# Shaping a minibinder for limonene-1,2-epoxide hydrolase

How can a small helical protein cover a patch of oily side chains while also accommodating the charges and exposed backbone around it? This site on bacterial limonene-1,2-epoxide hydrolase poses that problem to a 63-residue minibinder. All structures and binding outcomes here are predicted by computation, and none is measured.

Target sequence: MSTDPTKTAMTFFGHWNTGHIDEAIAMLSEVVLYDNVPFPNIVGRENVRKFHRDFGIGTTFTVDWTVTQIAAAGNVVLNERLDVFLHEGGGKIILPVMGTLTVVEGAITVWRDYFDPSDFNRQLALIGK

Starting binder: MPLLDLIMEGLEALPPDATEDQLTARAYEVARRRLGPKRFEEDGYVVPLFVIIAVGVRQVRAQ

Co-folded model of the target and the binder:
Amino acid sequence: MSTDPTKTAMTFFGHWNTGHIDEAIAMLSEVVLYDNVPFPNIVGRENVRKFHRDFGIGTTFTVDWTVTQIAAAGNVVLNERLDVFLHEGGGKIILPVMGTLTVVEGAITVWRDYFDPSDFNRQLALIGK
Amino acid sequence: MPLLDLIMEGLEALPPDATEDQLTARAYEVARRRLGPKRFEEDGYVVPLFVIIAVGVRQVRAQ
Repeated sequence: MSTDPTKTAMTFFGHWNTGHIDEAIAMLSEVVLYDNVPFPNIVGRENVRKFHRDFGIGTTFTVDWTVTQIAAAGNVVLNERLDVFLHEGGGKIILPVMGTLTVVEGAITVWRDYFDPSDFNRQLALIGK
Repeated sequence: MPLLDLIMEGLEALPPDATEDQLTARAYEVARRRLGPKRFEEDGYVVPLFVIIAVGVRQVRAQ
């Protein structure tokens, strides 16, 4: 695994975008802090796996999380994205996100995303209707 | 069925004027029933997040 934090970030999102969920999860520290800032955070790689599974990523949803801007400040990767969640029924969530990833010794130790939770909830509410 | 979907389905049974507390209680009830008491306690970090999301979604749908 590259020690270049920017390449780590692009590989990480690439795994999500290609449905290689096990590969994406393997890039996380065992004790990763997963911080969806508007919501309670999650600690631990296996809890991050459970969250995405129980949300439906890889079953009812596929994702296209496109990095639109990226820059490293030491081992922290600042990344702006447009996150698309595509539901199997055809509906989708299109969510602007501003995030940070902290990379230490080749592992992501913090995955933090800022976004509008009202926008997220409004779009999710339309899926399945 | 993903846990989120199950919780949202369970909230649909409540009347349109259900309070946030009523929705929250129902969401936890559904999660606990799916997971059982042991898994519910183990998955505590994940369950509250799904409850918050599902209640928020249901409140939007009720508008």

The binder's third helix lies across the target's Phe39, Phe51, Phe55 and Phe120, while the start of its first helix meets the target's Asp54. Each design is made from the current lead and compared with it, beginning with the starting binder.

## The binder's N-terminal end and its surroundings

Does the L4M/R39K/I52F/V60L design bind less or more avidly than the current lead? Less avidly, by prediction. The binder's Met4 and Phe52 keep their predecessors' contacts, and Lys39 avoids the like charge of target Arg53. Position 60 trades target Arg122 and Ala125 for Asn121. No single replacement can be blamed, and the set is dropped.

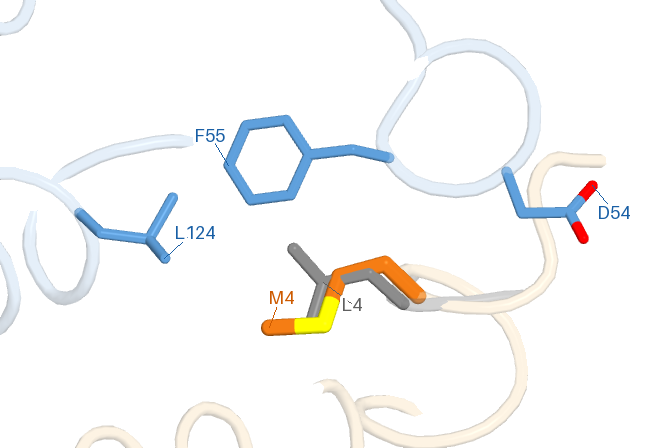
L4M beside target Asp54, Phe55 and Leu124, with the old side chain gray, the new one orange and target residues blue. Only one of the repeated predictions is pictured each time, with dashes for its possible hydrogen bonds; the text goes by what most predictions agree on, which may be fewer bonds.

If L4F goes into the binder, is the complex more or less stable? More stable, as modelled, and this design becomes the current lead. In the first helix, Phe4 retains leucine's backbone hydrogen bond to target Asp54 and its contact with Phe55, and also reaches Leu124. The larger ring probably helps by bridging these two hydrophobic side chains.

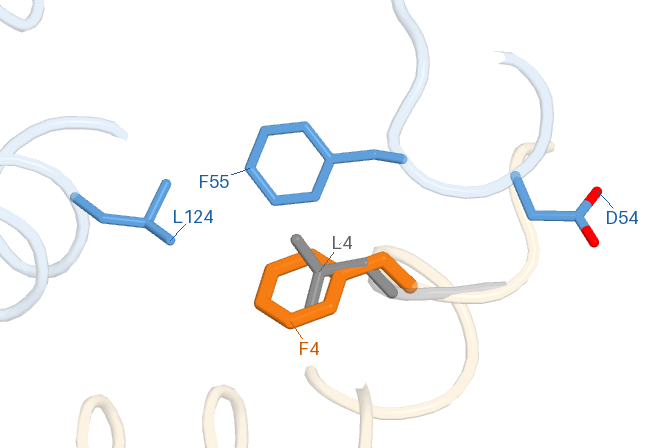
L4F with target Asp54, Phe55 and Leu124.

Does P2A/L3V/V57A/V60L make a better binder? No, it is predicted to make a worse one. The binder's Pro2 rests against target Asp54, Gly56 and Thr60, which Ala2 only grazes. Val3 and Ala57 keep their partners with smaller side chains, while Leu60 leaves target Ala125 for Ser118, Asn121 and Arg122. Binder Asp5 gains a hydrogen bond to target Thr60 but nears the like-charged Glu88. Looser packing may be responsible, though the replacements cannot be separated.

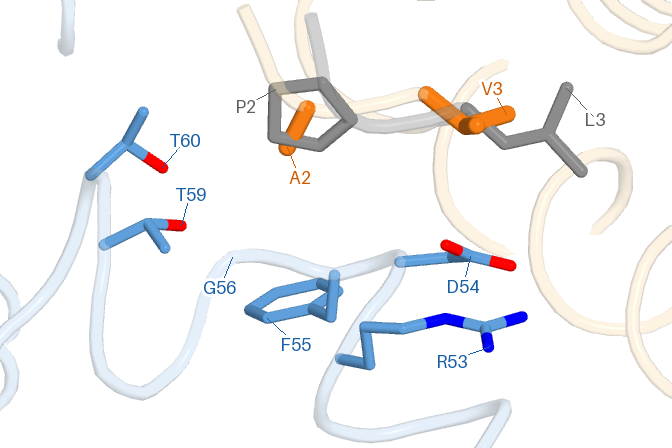
P2A and L3V near target Asp54, Gly56 and Thr60.

Is P2S bad news for binding? Yes, the predicted loss is large. In the binder's opening loop, Ser2 forms a hydrogen bond to the backbone of target Asp54 but gives up proline's packing against Asp54, Gly56 and Thr60. That bond apparently cannot make up for the fit and rigidity of the ring.

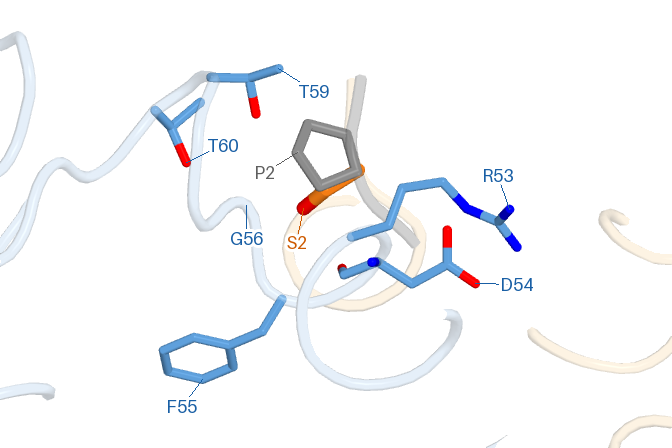
P2S alongside target Asp54, Gly56 and Thr60.

Does the P2N design hold the target less or more avidly? Far less avidly, the prediction says. With asparagine in place of proline, the binder cannot be placed reliably, so its new contacts are unknown. The result fits the idea that this loop benefits from a stiff, nonpolar residue, and Pro2 stays.

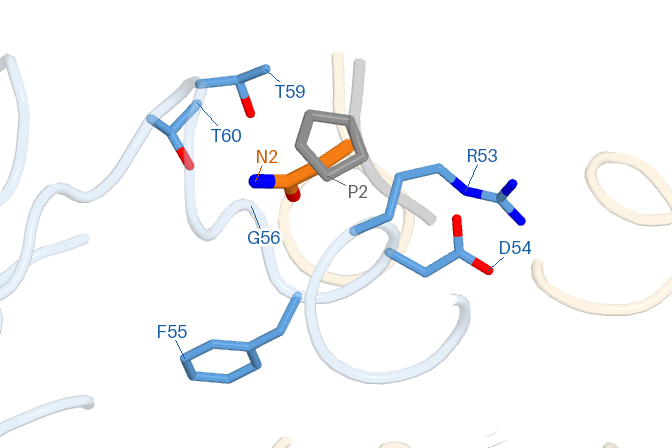
P2N laid onto the earlier design's pose, near target Asp54, Gly56 and Thr60.

Would E12Y leave the complex more or less stable? Much less stable, as computed, with no dependable binding arrangement. Glu12, in the binder's first helix, only brushes target Lys129 in the current lead, although they form a salt bridge in the starting design. Losing the negative charge may matter, but so faint a contact does not explain so large a drop.

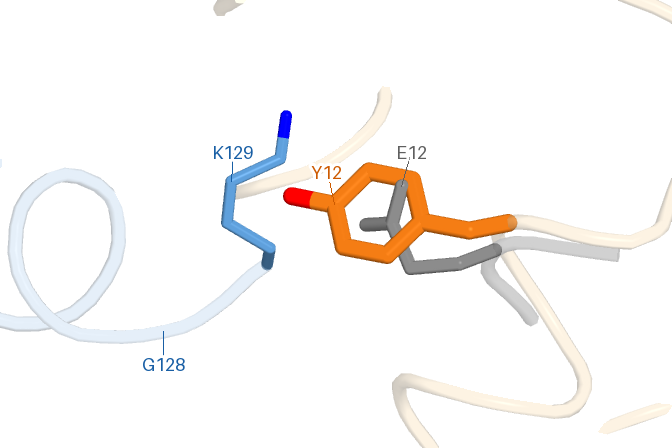
E12Y superimposed on the earlier design's pose, beside target Gly128 and Lys129.

## The third helix and the aromatic patch

Does P48E improve the binder? Yes, predicted binding improves, and the replacement joins L4F in the current lead. The binder's Pro48 has no lasting target contact, whereas Glu48 lies against target Pro40. The gain could come from that contact or from removing a proline, which lacks the backbone hydrogen a helix normally uses for bonding.

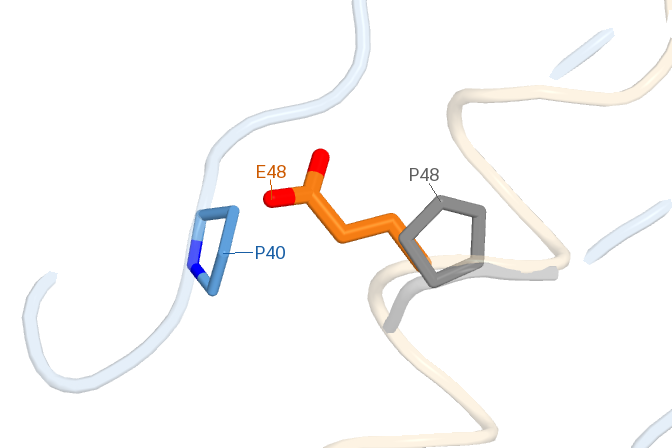
P48E next to target Pro40.

Is I53W bad news for the interaction? Yes, modelled binding is far worse. The binder's Ile53 sits against target Phe39 and Phe120. Tryptophan adds Phe51, Phe55, Leu124 and a hydrogen bond to Asn121, but binder Tyr45, Glu48 and Ile52 lose their respective contacts with target Val43, Pro40 and Phe39. The bulky ring seems to gain its partners by unseating the rest of the helix.

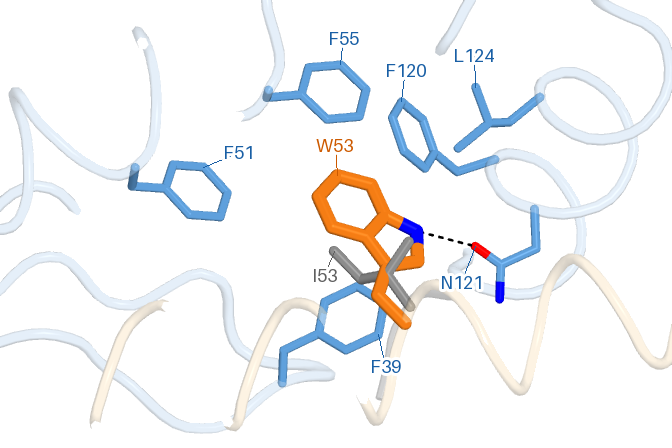
I53W among target Phe39, Phe51, Phe55, Phe120, Asn121 and Leu124.

Does the F50K design bind less or more avidly than the current lead? It is expected to bind far less avidly, and its placement is uncertain. The binder's Phe50 nestles against target Phe51, Asp54 and Phe55. Lysine could in principle pair with the aspartate, but burying a charge beside two aromatic rings probably costs too much.

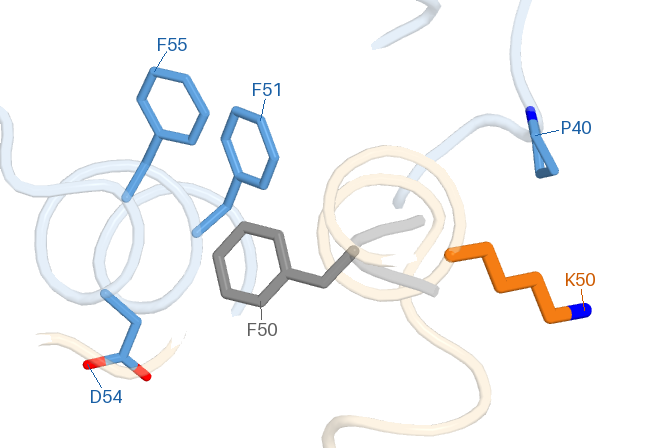
F50K overlaid on the earlier design's pose, with target Phe51, Asp54 and Phe55.

## Around the rim of the patch

With Y45R, is the complex more or less stable? About equally stable, by prediction, so the current lead stands. Third-helix Tyr45 leans on target Ile42 and Val43, whereas arginine bonds to the backbone of Asn41. Binder Glu48 and Ile53 also lose touch with target Pro40 and Phe120, respectively. The new bond may roughly offset the lost packing.

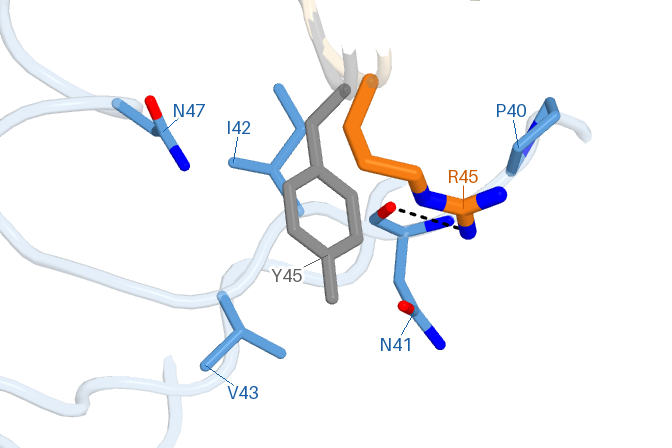
Y45R near target Asn41, Ile42 and Val43.

Does P2Y/F4N/D43W/V60W make a better binder? No, a far worse one in the prediction. Tyr2 gains a hydrogen bond to target Thr59 but loses Thr60, and Asn4 no longer reaches target Leu124. Trp43 forfeits aspartate's salt bridge to target Lys50, while Trp60 shifts from target Ala125 to Arg122. Binder Leu3 also loses its backbone bond to target Asp54, and binder Tyr45 loses its packing. Any of these changes could contribute.

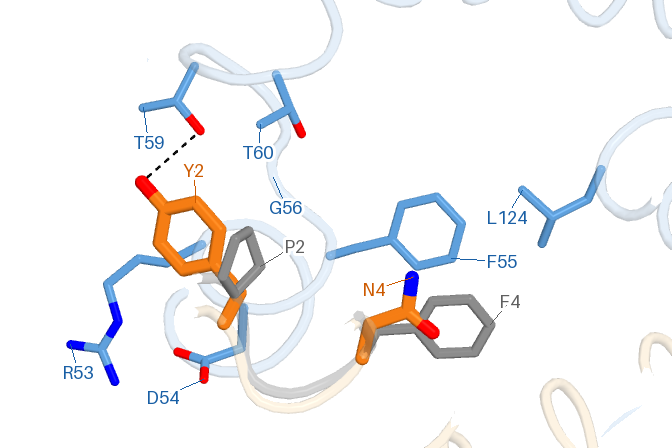
P2Y and F4N with target Asp54, Phe55, Thr59, Thr60 and Leu124.

Is V60E bad news for binding? It is computed to be neither good nor bad, and the current lead is unchanged. Near the end of the binder's third helix, valine touches target Ala125, while glutamate lies along Asn121 and Arg122 without forming a salt bridge. This polar edge appears to accept either.

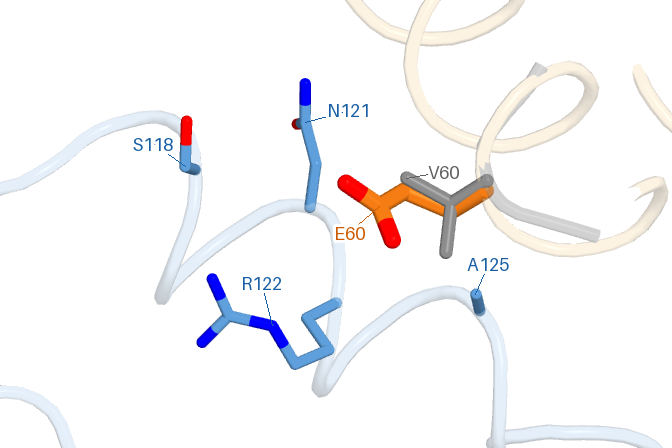
V60E beside target Asn121, Arg122 and Ala125.

Does the R39K/Y45Q/F50L/V60E design bind less or more avidly? More avidly, as modelled, and all four replacements enter the current lead. Lys39 avoids arginine's close approach to target Arg53. Gln45 keeps contact with target Ile42 and bonds to the backbone of Val43. Leu50 retains phenylalanine's partners, Glu60 again meets target Asn121 and Arg122, and binder Ile53 now reaches target Phe51.

Less repulsion, a new hydrogen bond and closer seating of the helix are all plausible causes. V60E alone is neutral, and none of the other three is isolated.

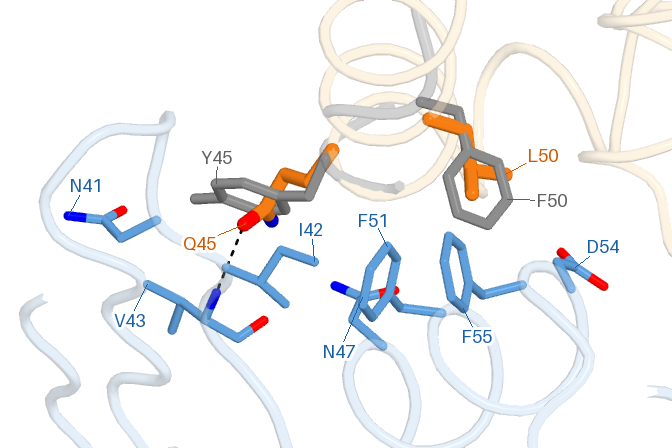
Y45Q and F50L with target Ile42, Val43, Phe51, Asp54 and Phe55.

## The flank and tip of the third helix

If R61D goes in, is the complex more or less stable? Its predicted stability is about the same. The binder's Arg61 bonds to the backbone of target Ala125 and Ile127 and lies against Ala125 and Lys129. Aspartate instead forms a salt bridge with Lys129, while binder Ile53 loses target Phe120. One polar attachment seems to substitute for another, and Arg61 stays.

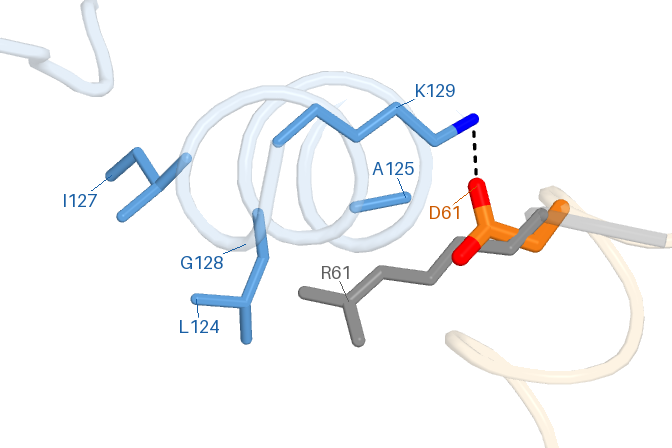
R61D near target Ala125, Ile127 and Lys129.

Does E48R make the binder better? No, the prediction is much the same, and Glu48 remains. Both side chains rest on target Pro40, although with arginine binder Ile53 loses target Phe120. Since reversing the charge matters so little, the earlier gain here probably reflects side-chain contact or the removal of proline.

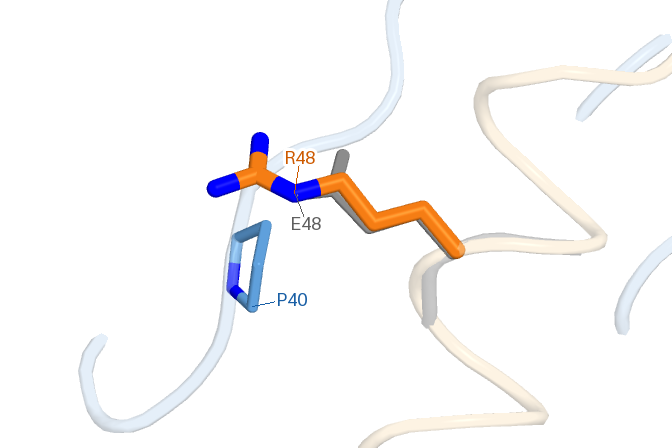
E48R next to target Pro40.

Is L6A/Q22E/E60V/A62V bad news for binding? No, its modelled effect is about neutral, and it is not carried forward. Binder positions 6, 22 and 62, one in each helix, make no persistent target contact before or after. Val60 returns from target Asn121 and Arg122 to Ala125, in keeping with the tolerance already seen there.

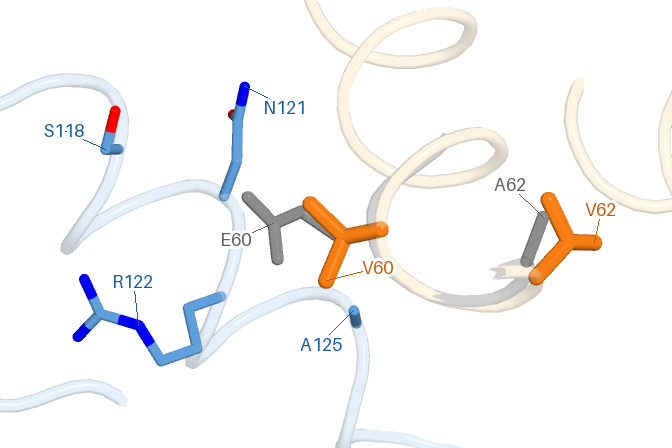
E60V and A62V with target Asn121, Arg122 and Ala125.

Does the V57L design bind less or more avidly? About equally avidly, as computed, so Val57 stays. Leucine keeps target Leu124 and Ala125 but loses Asn121. Binder Glu60 trades target Asn121 for Ala125, and binder Ile53 loses target Phe120. The extra bulk appears to rearrange contacts without a net benefit.

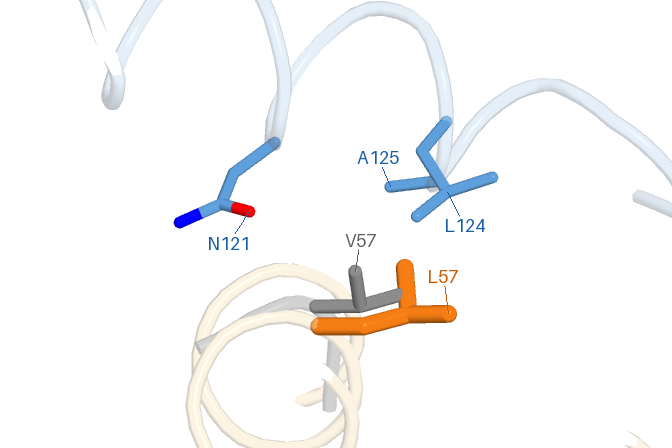
V57L beside target Asn121, Leu124 and Ala125.

## The whole interface

The best design overall carries L4F/R39K/Y45Q/P48E/F50L/V60E. It is predicted to bind far better than the starting binder, and its interface is modelled with confidence.

Its sequence: MPLFDLIMEGLEALPPDATEDQLTARAYEVARRRLGPKKFEEDGQVVELLVIIAVGVRQERAQ

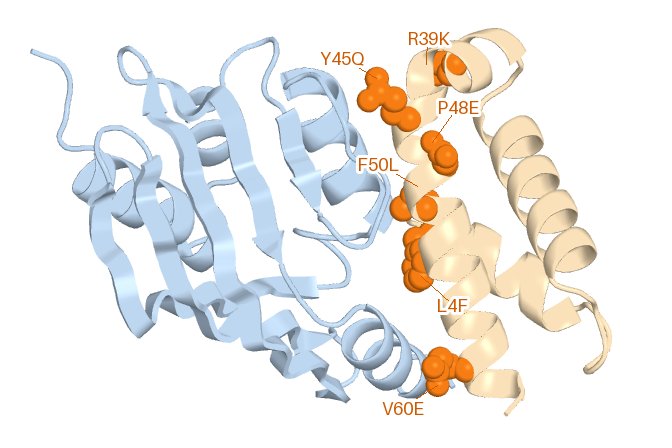
The final complex, with the target pale blue, the binder pale orange and side chains that differ from the start as orange spheres.

What does this target want from a binder? At the N-terminus, the predictions favor proline at position 2 against target Gly56 and Thr60, backbone bonds from positions 3 and 4 to target Asp54, and phenylalanine at 4 spanning target Phe55 and Leu124.

Along the third helix, they favor a hydrophobic face over the target's phenylalanines, supplied by Val46, Leu49, Leu50, Ile52 and Ile53 and extended by Val57, though positions 46 and 49 are never varied. Around it, binder Asp43 pairs with target Lys50, and Gln45 and Arg61 bond to target backbone. Position 48 does better with a long side chain of either charge than with proline, while 45, 60 and 61 accept varied chemistry.

The predictions argue against replacing the binder's Pro2, or putting tyrosine at 12, lysine at 50 or tryptophan at 53. They favor keeping the whole helix seated over gaining extra contacts at any one position.